Mutating a minibinder against an MmcQ/YjbR family protein

This site asks a binder to cover aromatic and methionine side chains while accommodating the charged lysines and polar loop backbone beside them. The target is an MmcQ/YjbR family DNA-binding protein from Bacteroidota, and the binder is a helical minibinder of 93 residues. All structures and binding outcomes here are computed predictions, not measurements.

Target sequence: MEHFDWVQQICESKALVTAEFPFNETTIVWKVAGKMFCLGDIESFQSIALKCDPEKALELRSEYPQIKGAFHMSKVHWNDITFEGLSKPFVESLINHSYEIVVQKLPKETREIILHQ

Starting binder: MSEEEKEELAERAVDAMDRVIAKAGGELADELEDMQDDLLLLVEFGGASEEEIERLGERIIEYVRENLPSPKGAVRLVRLMTKELKKYARALR

Co-folded model of the target and the binder:
């Protein structure tokens, strides 16, 4: 099963999204208007890191063993989501949430471009 | 150095910067959060040298001085973060 393909499709179907390797050759980062919202290791691709509202992040971690504070990032704002045992629609909802959090903090003009796509 | 000791270095760095972000609030906090995320990932995945960590820390200090009304405490916290991240970067080798 190719988790990368459907995550890529979800991320790259969204407005103003780019996929980049800003840190090394194996860590893909999806950005919206230059701001990170999803990242993962292309070699194994068994998990992704996503932004999350801090209260929701704590709730998700308490409910799902697949969801942990991101090891190498601020755990206040970033979750690590392991795919095994989670449904695709549920993970898609988490990707959408991360994208929306980042979009809400963009300048008004940029947000309006996204709304009219 | 044990894995727990390495994690404590990274955690102290994150905590120091989170305190700067809390002092800033609003749109300033959003920008500082982005700078924190970039720096942490450069250290973890990008092989950032101690020199690069120092340089990026100084850019954060410049930003803090330009945008916060009482920057002294925040500057001290950014320097603490930089110090801990340099130790963490050494430990990752």
């Amino acid at each position: 099963m190719e988790h990368f393909d459907w995550v890529q499709q979800i991320c790259e179907s969204k407005a103003l999204v780019t996929a980049e390797f800003p840190f090394n050759e194996t860590t893909i980062v999806w950005k919206v208007a230059g701001k990170m919202f999803c990242l993962g290791d292309i070699e194994s691709f068994q998990s992704i890191a996503l932004k999350c509202d801090p209260e929701k992040a704590l709730e998700l971690r308490s409910e799902y063993p697949q969801i942990k504070g991101a090891f190498h990032m601020s755990k206040v704002h970033w979750n690590d989501i392991t795919f095994e045992g989670l449904s695709k629609p549920f993970v898609e909802s988490l990707i959408n949430h991360s994208y929306e959090i980042v979009v809400q903090k963009l300048p008004k003009e940029t947000r309006e471009i996204i709304l009219h796509q | 150095m044990s894995e727990e000791e390495k994690e404590e270095l990274a955690e102290r760095a994150v905590d120091a910067m989170d305190r700067v972000i809390a002092k800033a609030g609003g749109e300033l906090a959003d920008e500082l959060e982005d700078m924190q995320d970039d720096l942490l990932l450069l250290v973890e995945f990008g092989g950032a040298s101690e020199e690069e960590i120092e340089r990026l820390g100084e850019r954060i200090i410049e930003y803090v001085r330009e945008n916060l009304p009482s920057p002294k405490g925040a500057v001290r916290l950014v320097r603490l973060m930089t110090k801990e991240l340099k130790k963490y970067a050494r430990a990752l080798r």

Each variant is built on and compared with the incumbent, the best design so far. Target residues are labelled as such; all others belong to the binder.

The first variant, E7Y+V14A+E33Q+F45L, is flagged up for predicted affinity and becomes the incumbent. On helix 1, Tyr7 keeps the contact with target Phe71 and adds a hydrogen bond to target Lys75, while position 14 stays peripheral. On helix 2, Gln33 gives up salt bridges to target Lys51 and Lys105, and Leu45 trades target His72 for target Phe23 and Thr27. No single mutation can take the credit.

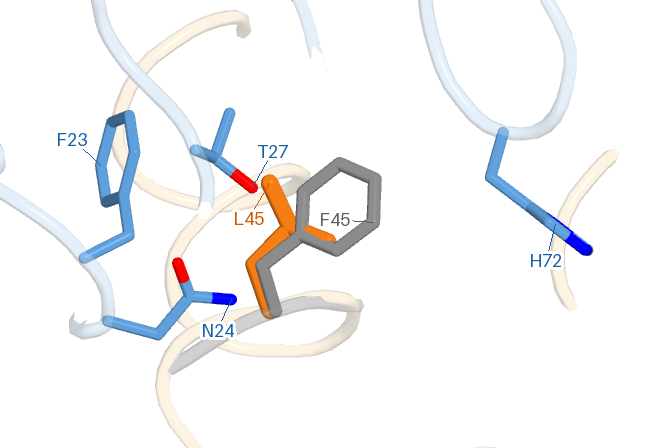
F45L beside target Phe23, Asn24, Thr27 and His72, with the old side chain gray, the new one orange and target residues blue. In every panel, a dashed line is a polar contact in that particular model; the discussion ignores those that don't recur across predictions.

Carrying A10F+L42F+E44A, the binder is predicted to be stronger, and all three mutations are kept. Positions 10 and 44 still touch target His72, and position 42 still meets target Phe23. The larger rings may cover these aromatic partners better, offsetting the lost salt bridge from Glu31 to target Lys35.

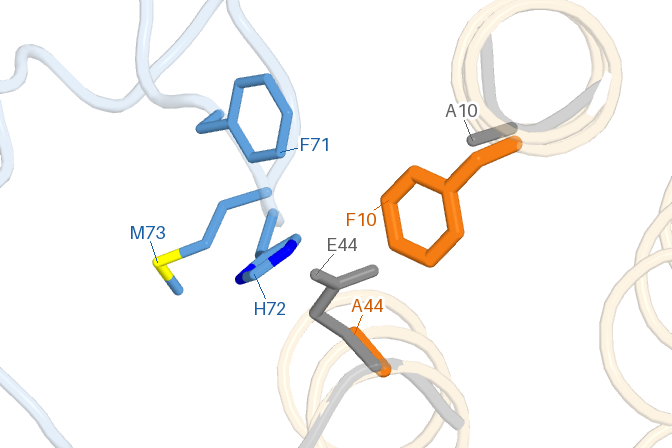
A10F and E44A beside target Phe71, His72 and Met73.

With F10G+E11W+F42L+A44N, the modelled binder holds the target far less firmly, and the incumbent stays. Gly10 loses target His72 and Trp11 loses the salt bridge to target Lys75, although Asn44 gains a hydrogen bond to the target His72 backbone. Glycine may also destabilize helix 1.

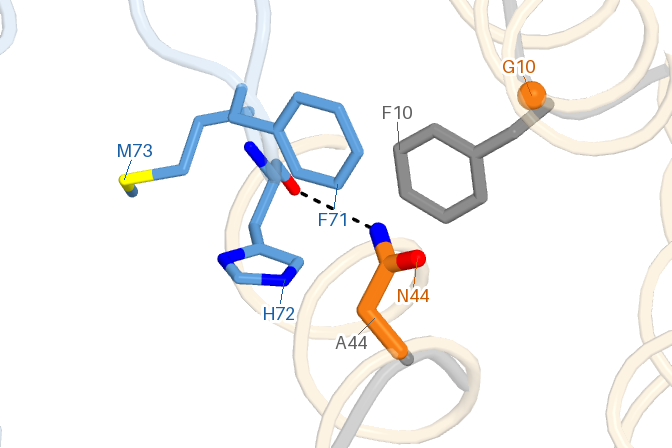
F10G and A44N beside target Phe71, His72 and Met73.

Predicted affinity following E11D+E31K+A44E+L45F is roughly maintained, so nothing is kept. The shorter Asp11 hardly reaches target Lys75, and Lys31 has no stable partner. Glu44 hydrogen-bonds to target His72 and Phe45 rests against it, so gains and losses may cancel.

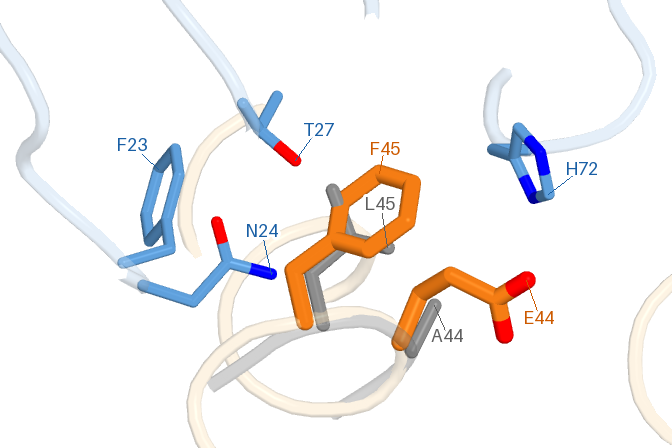
A44E and L45F beside target Asn24, Thr27 and His72.

Per the model, binding after L45F alone moves neither up nor down, and Leu45 stays. The ring keeps target Thr27 and adds target His72, with a backbone hydrogen bond to target Asn24. These extra contacts bring no evident benefit.

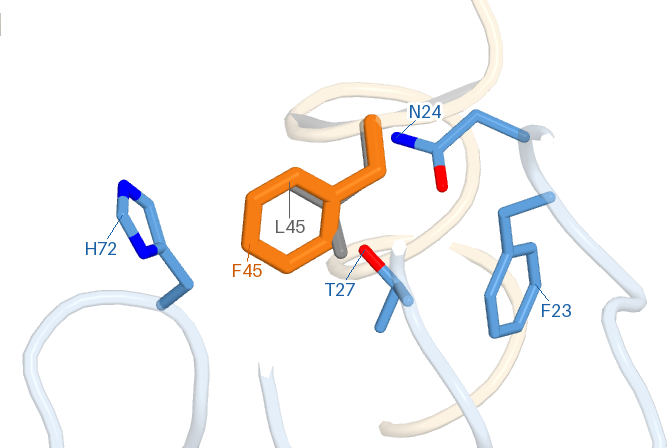
L45F beside target Phe23, Asn24, Thr27 and His72.

For E11D+Q33E+G46S+A74S, the predicted affinity flag is flat and the incumbent stands. Asp11 keeps the salt bridge to target Lys75, Glu33 pairs with target Lys51 and Lys105, and loop residue Ser46 hydrogen-bonds to the target Phe23 backbone. Ser74, on helix 4, makes no lasting contact. The contacts do not explain the lack of gain.

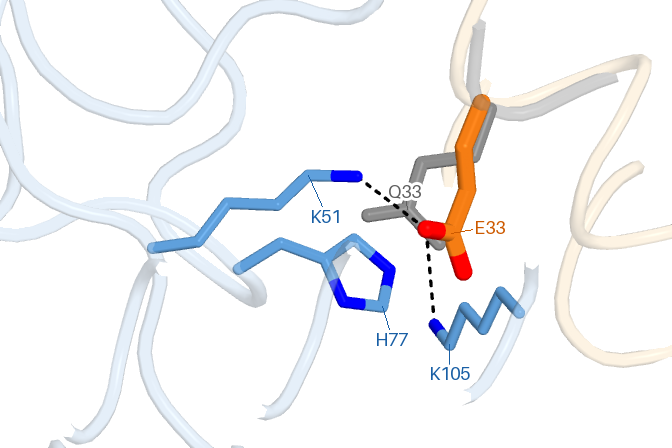
Q33E beside target Lys51, His77 and Lys105.

Carrying F10L+Q33L+L40T, the binder is expected to be much weaker, and the variant is dropped. Leu10 only grazes target His72, Leu33 cannot hydrogen-bond to target Lys51, and Thr40 exchanges packing against target Met73 for a hydrogen bond to the target His72 backbone. Asp37 also stops packing against target Met36 and Trp78, suggesting a looser central interface.

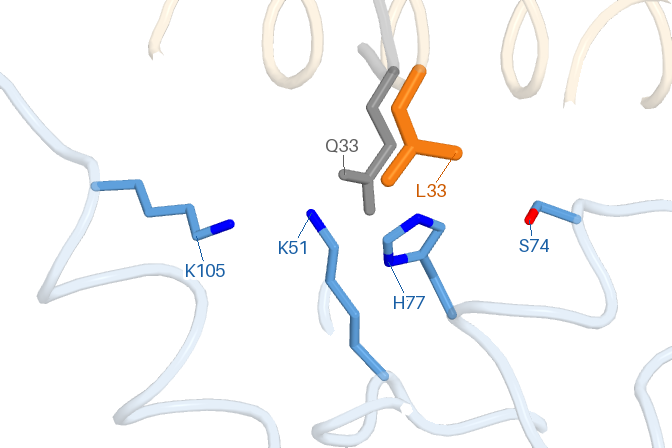
Q33L beside target Lys51, Ser74, His77 and Lys105.

With F10Y+D18N+D34S+A44S, the binder holds less firmly in the model, and nothing carries forward. Asn18 loses the aspartate's hydrogen bond to target Ser74 and contact with target Val76. Salt bridges from positions 34 and 11 to target Lys35 and Lys75 also disappear. New hydrogen bonds, from Tyr10 to the target Met73 backbone and Ser44 to target His72, apparently cannot compensate.

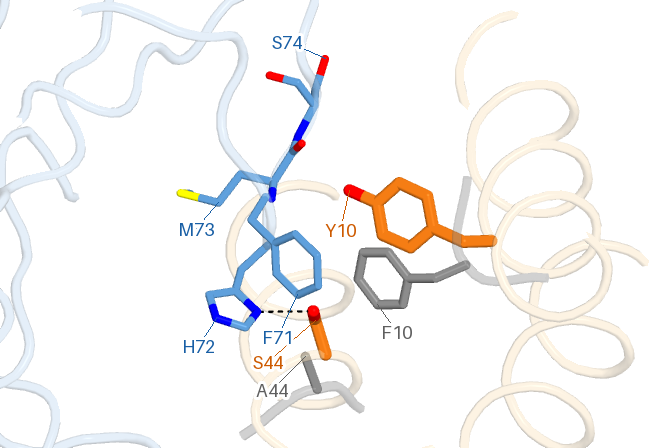
F10Y and A44S beside target His72, Met73 and Ser74.

Computed affinity following D37Q decreases, so Asp37 stays. Glutamine preserves the packing against target Met36, Met73 and Trp78 and the hydrogen bond to that tryptophan, but Leu41 loses target Leu39. A short, charged side chain may suit this lysine-flanked spot better, though its direct contacts do not show why.

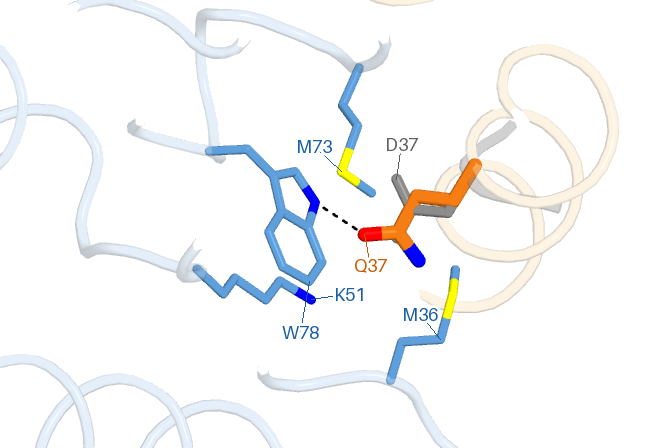
D37Q beside target Met36, Lys51, Met73 and Trp78.

Per the model, binding after Y7Q moves upward, giving a new incumbent. Gln7 still lies against target Phe71 and now hydrogen-bonds to its backbone, replacing tyrosine's bond to target Lys75. Leu41 also gains target His72. A backbone partner is plausibly cheaper to hold in place than a flexible lysine.

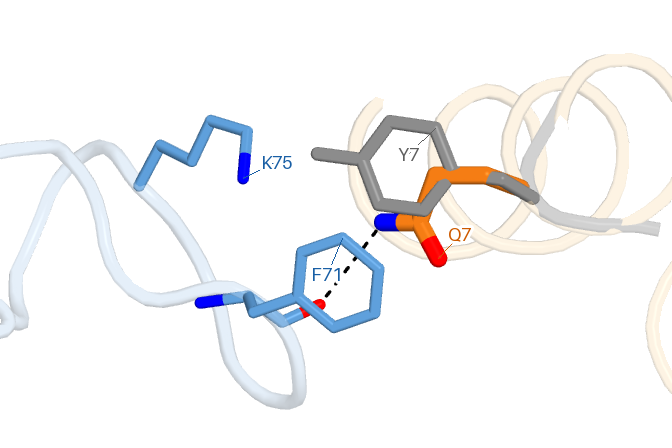
Y7Q beside target Phe71 and Lys75.

L45K is flagged flat for predicted affinity and is not adopted. Lys45 retains target His72 and the backbone hydrogen bond to target Asn24 but loses target Thr27, while Leu41 loses target His72. Leucine, phenylalanine and lysine all serve here, perhaps because a backbone bond needs no particular side chain.

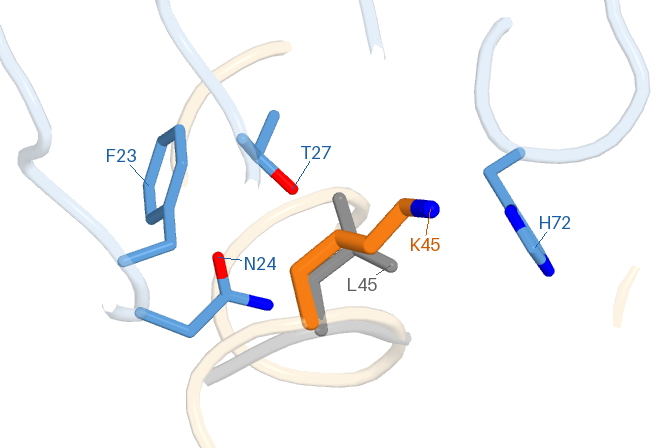
L45K beside target Asn24, Thr27 and His72.

Carrying L41Q, the binder is predicted to be weaker, and Leu41 stays. Glutamine still sits among target Phe23, Met36, Leu39 and Met73 and hydrogen-bonds to the target His72 backbone, while Asp37 gains a salt bridge to target Lys51. Burying an amide in this nonpolar pocket probably costs more than those bonds return.

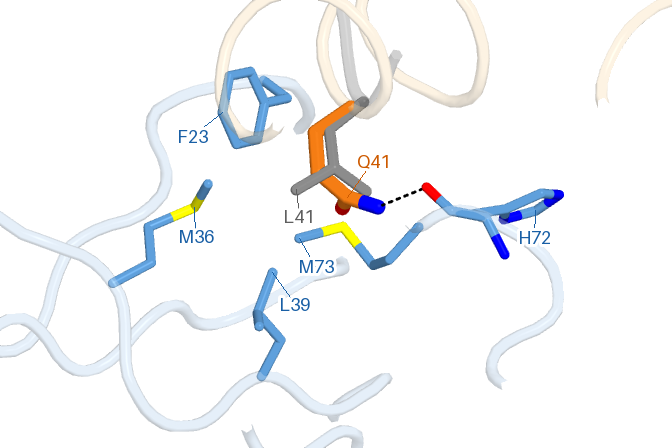
L41Q beside target Phe23, Met36, Leu39, His72 and Met73.

With Q7R+D18K+Q33E, the modelled hold is far weaker, and the variant is discarded. Arg7 loses the bond to the target Phe71 backbone, Lys18 loses target Ser74 and Val76, and Glu33 hydrogen-bonds to target Ser74 and His77 instead of target Lys51. Since Q33E is tolerated in an earlier combination, the added positive charges near a lysine-rich site are the likelier cause.

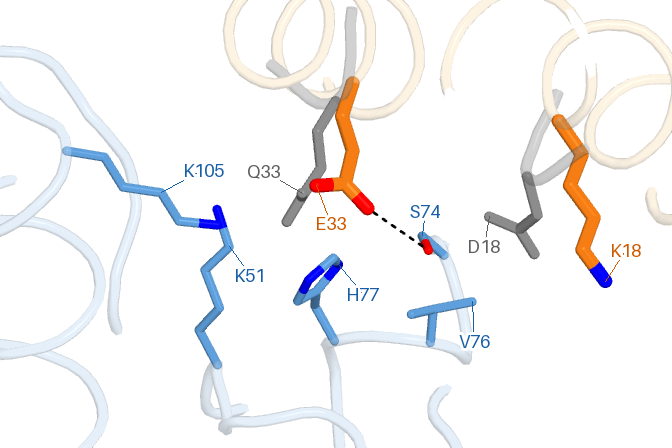
D18K and Q33E beside target Lys51, Ser74, Val76 and His77.

Predicted affinity following Q33W+D38Y+L40H+F42I decreases sharply, leaving the incumbent in place. Trp33 reaches target Val76 but loses the hydrogen bond to target Lys51, and His40 leaves target Met73. Tyr38 and Ile42 both touch target Phe23. Both variants that replace Gln33 and Leu40 together fall steeply, though neither isolates a cause.

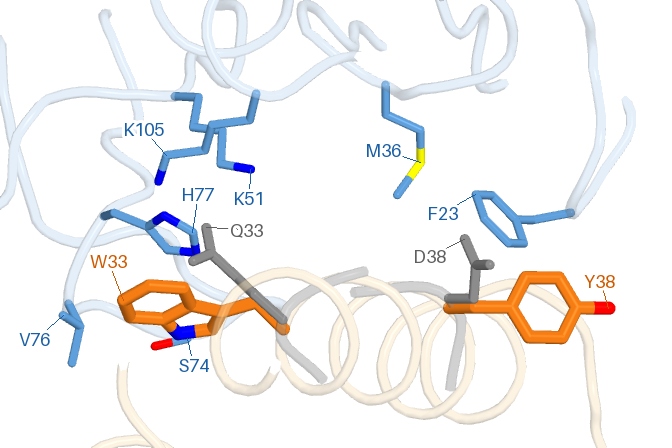
Q33W and D38Y beside target Phe23, Lys51, Val76 and His77.

Per the model, binding after Q7E+F10A+L45F+G46A moves downward, and the set is dropped. Glu7 loses the bond to the target Phe71 backbone and pairs with target Lys75 in place of Glu11, while Ala10 falls short of target His72. Phe45 keeps leucine's partners, and Ala46 meets target Phe23 as Phe42 leaves it. The helix 1 losses offer a plausible explanation.

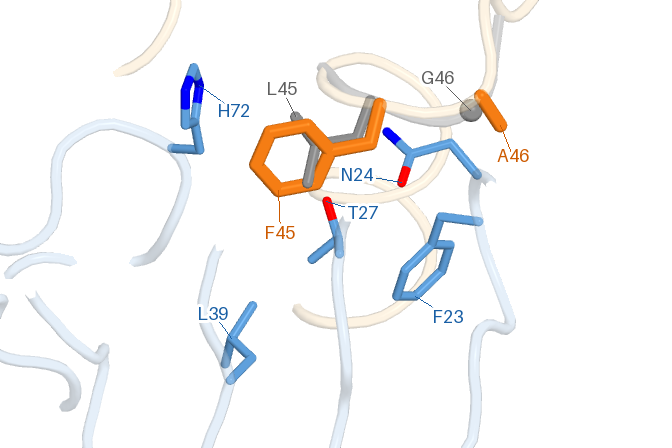
L45F and G46A beside target Phe23, Asn24, Thr27 and His72.

For D34Q+D38I+L41W, the predicted affinity flag is far down, so the incumbent remains. Gln34 turns the salt bridge to target Lys35 into a hydrogen bond, and Ile38 stays marginal. Trp41 trades target Met36 for target Thr27, while Leu45 loses target Asn24 and Thr27, suggesting that the indole is too large for the pocket.

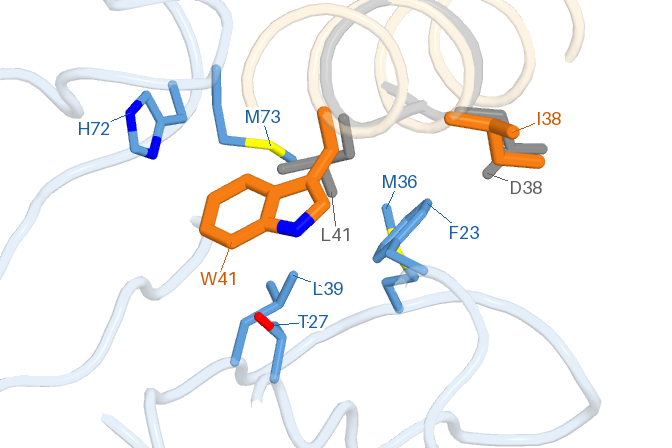
D38I and L41W beside target Phe23, Thr27, Met36 and Met73.

Carrying Q7R+E11D+L45H, the binder is expected to be weaker, and the mutations are not kept. Arg7 again lacks the bond to the target Phe71 backbone, and His45 no longer rests against target Thr27 or His72. Asp11 preserves the salt bridge to target Lys75, but Gln33 loses its bond to target Lys51. Any of these losses could contribute.

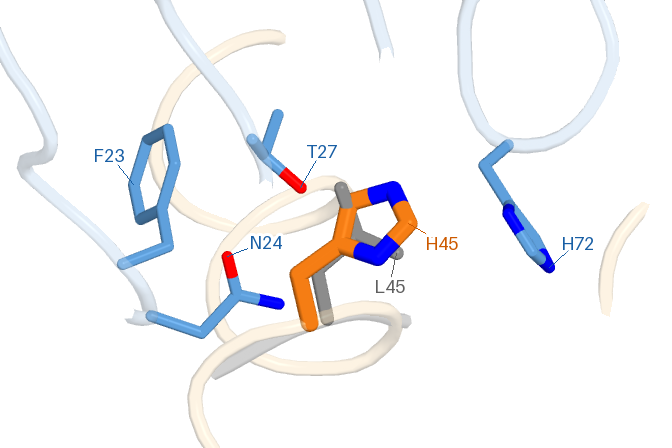
L45H beside target Asn24, Thr27 and His72.

The best design overall is the Y7Q variant, which carries E7Q+A10F+V14A+E33Q+L42F+E44A+F45L relative to the start. It is predicted to bind far better than the starting binder, and its interface is modelled with confidence.

Final binder: MSEEEKQELFERAADAMDRVIAKAGGELADELQDMQDDLLLFVALGGASEEEIERLGERIIEYVRENLPSPKGAVRLVRLMTKELKKYARALR

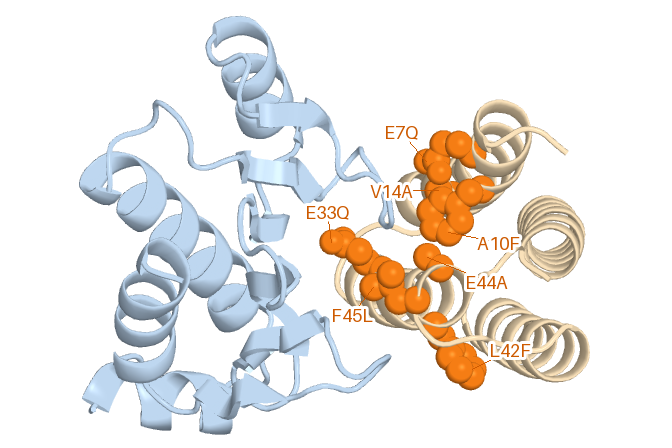
The final complex, with the target pale blue, the binder pale orange and side chains that differ from the start as orange spheres.

The predictions favor a helix 2 with a medium-sized nonpolar side chain, Leu41, in the pocket of target Phe23, Met36, Leu39 and Met73, and a short acid, Asp37, beside target Trp78. On helix 1 they favor Gln7, whose amide reaches the target Phe71 backbone. Single mutations support each of these choices.

Combined mutations suggest, less securely, keeping Phe10 against target His72, Leu40 against target Met73, Phe42 against target Phe23, and glutamine or glutamate at position 33. They also favor acids at positions 11, 18 and 34, facing target Lys75, Ser74 and Lys35 respectively. Position 45 accepts leucine, phenylalanine or lysine. The predictions argue against a polar or oversized residue at 41, a small one at 10, positive charge at 7 or 18, and giving up nonpolar packing merely to add a hydrogen bond.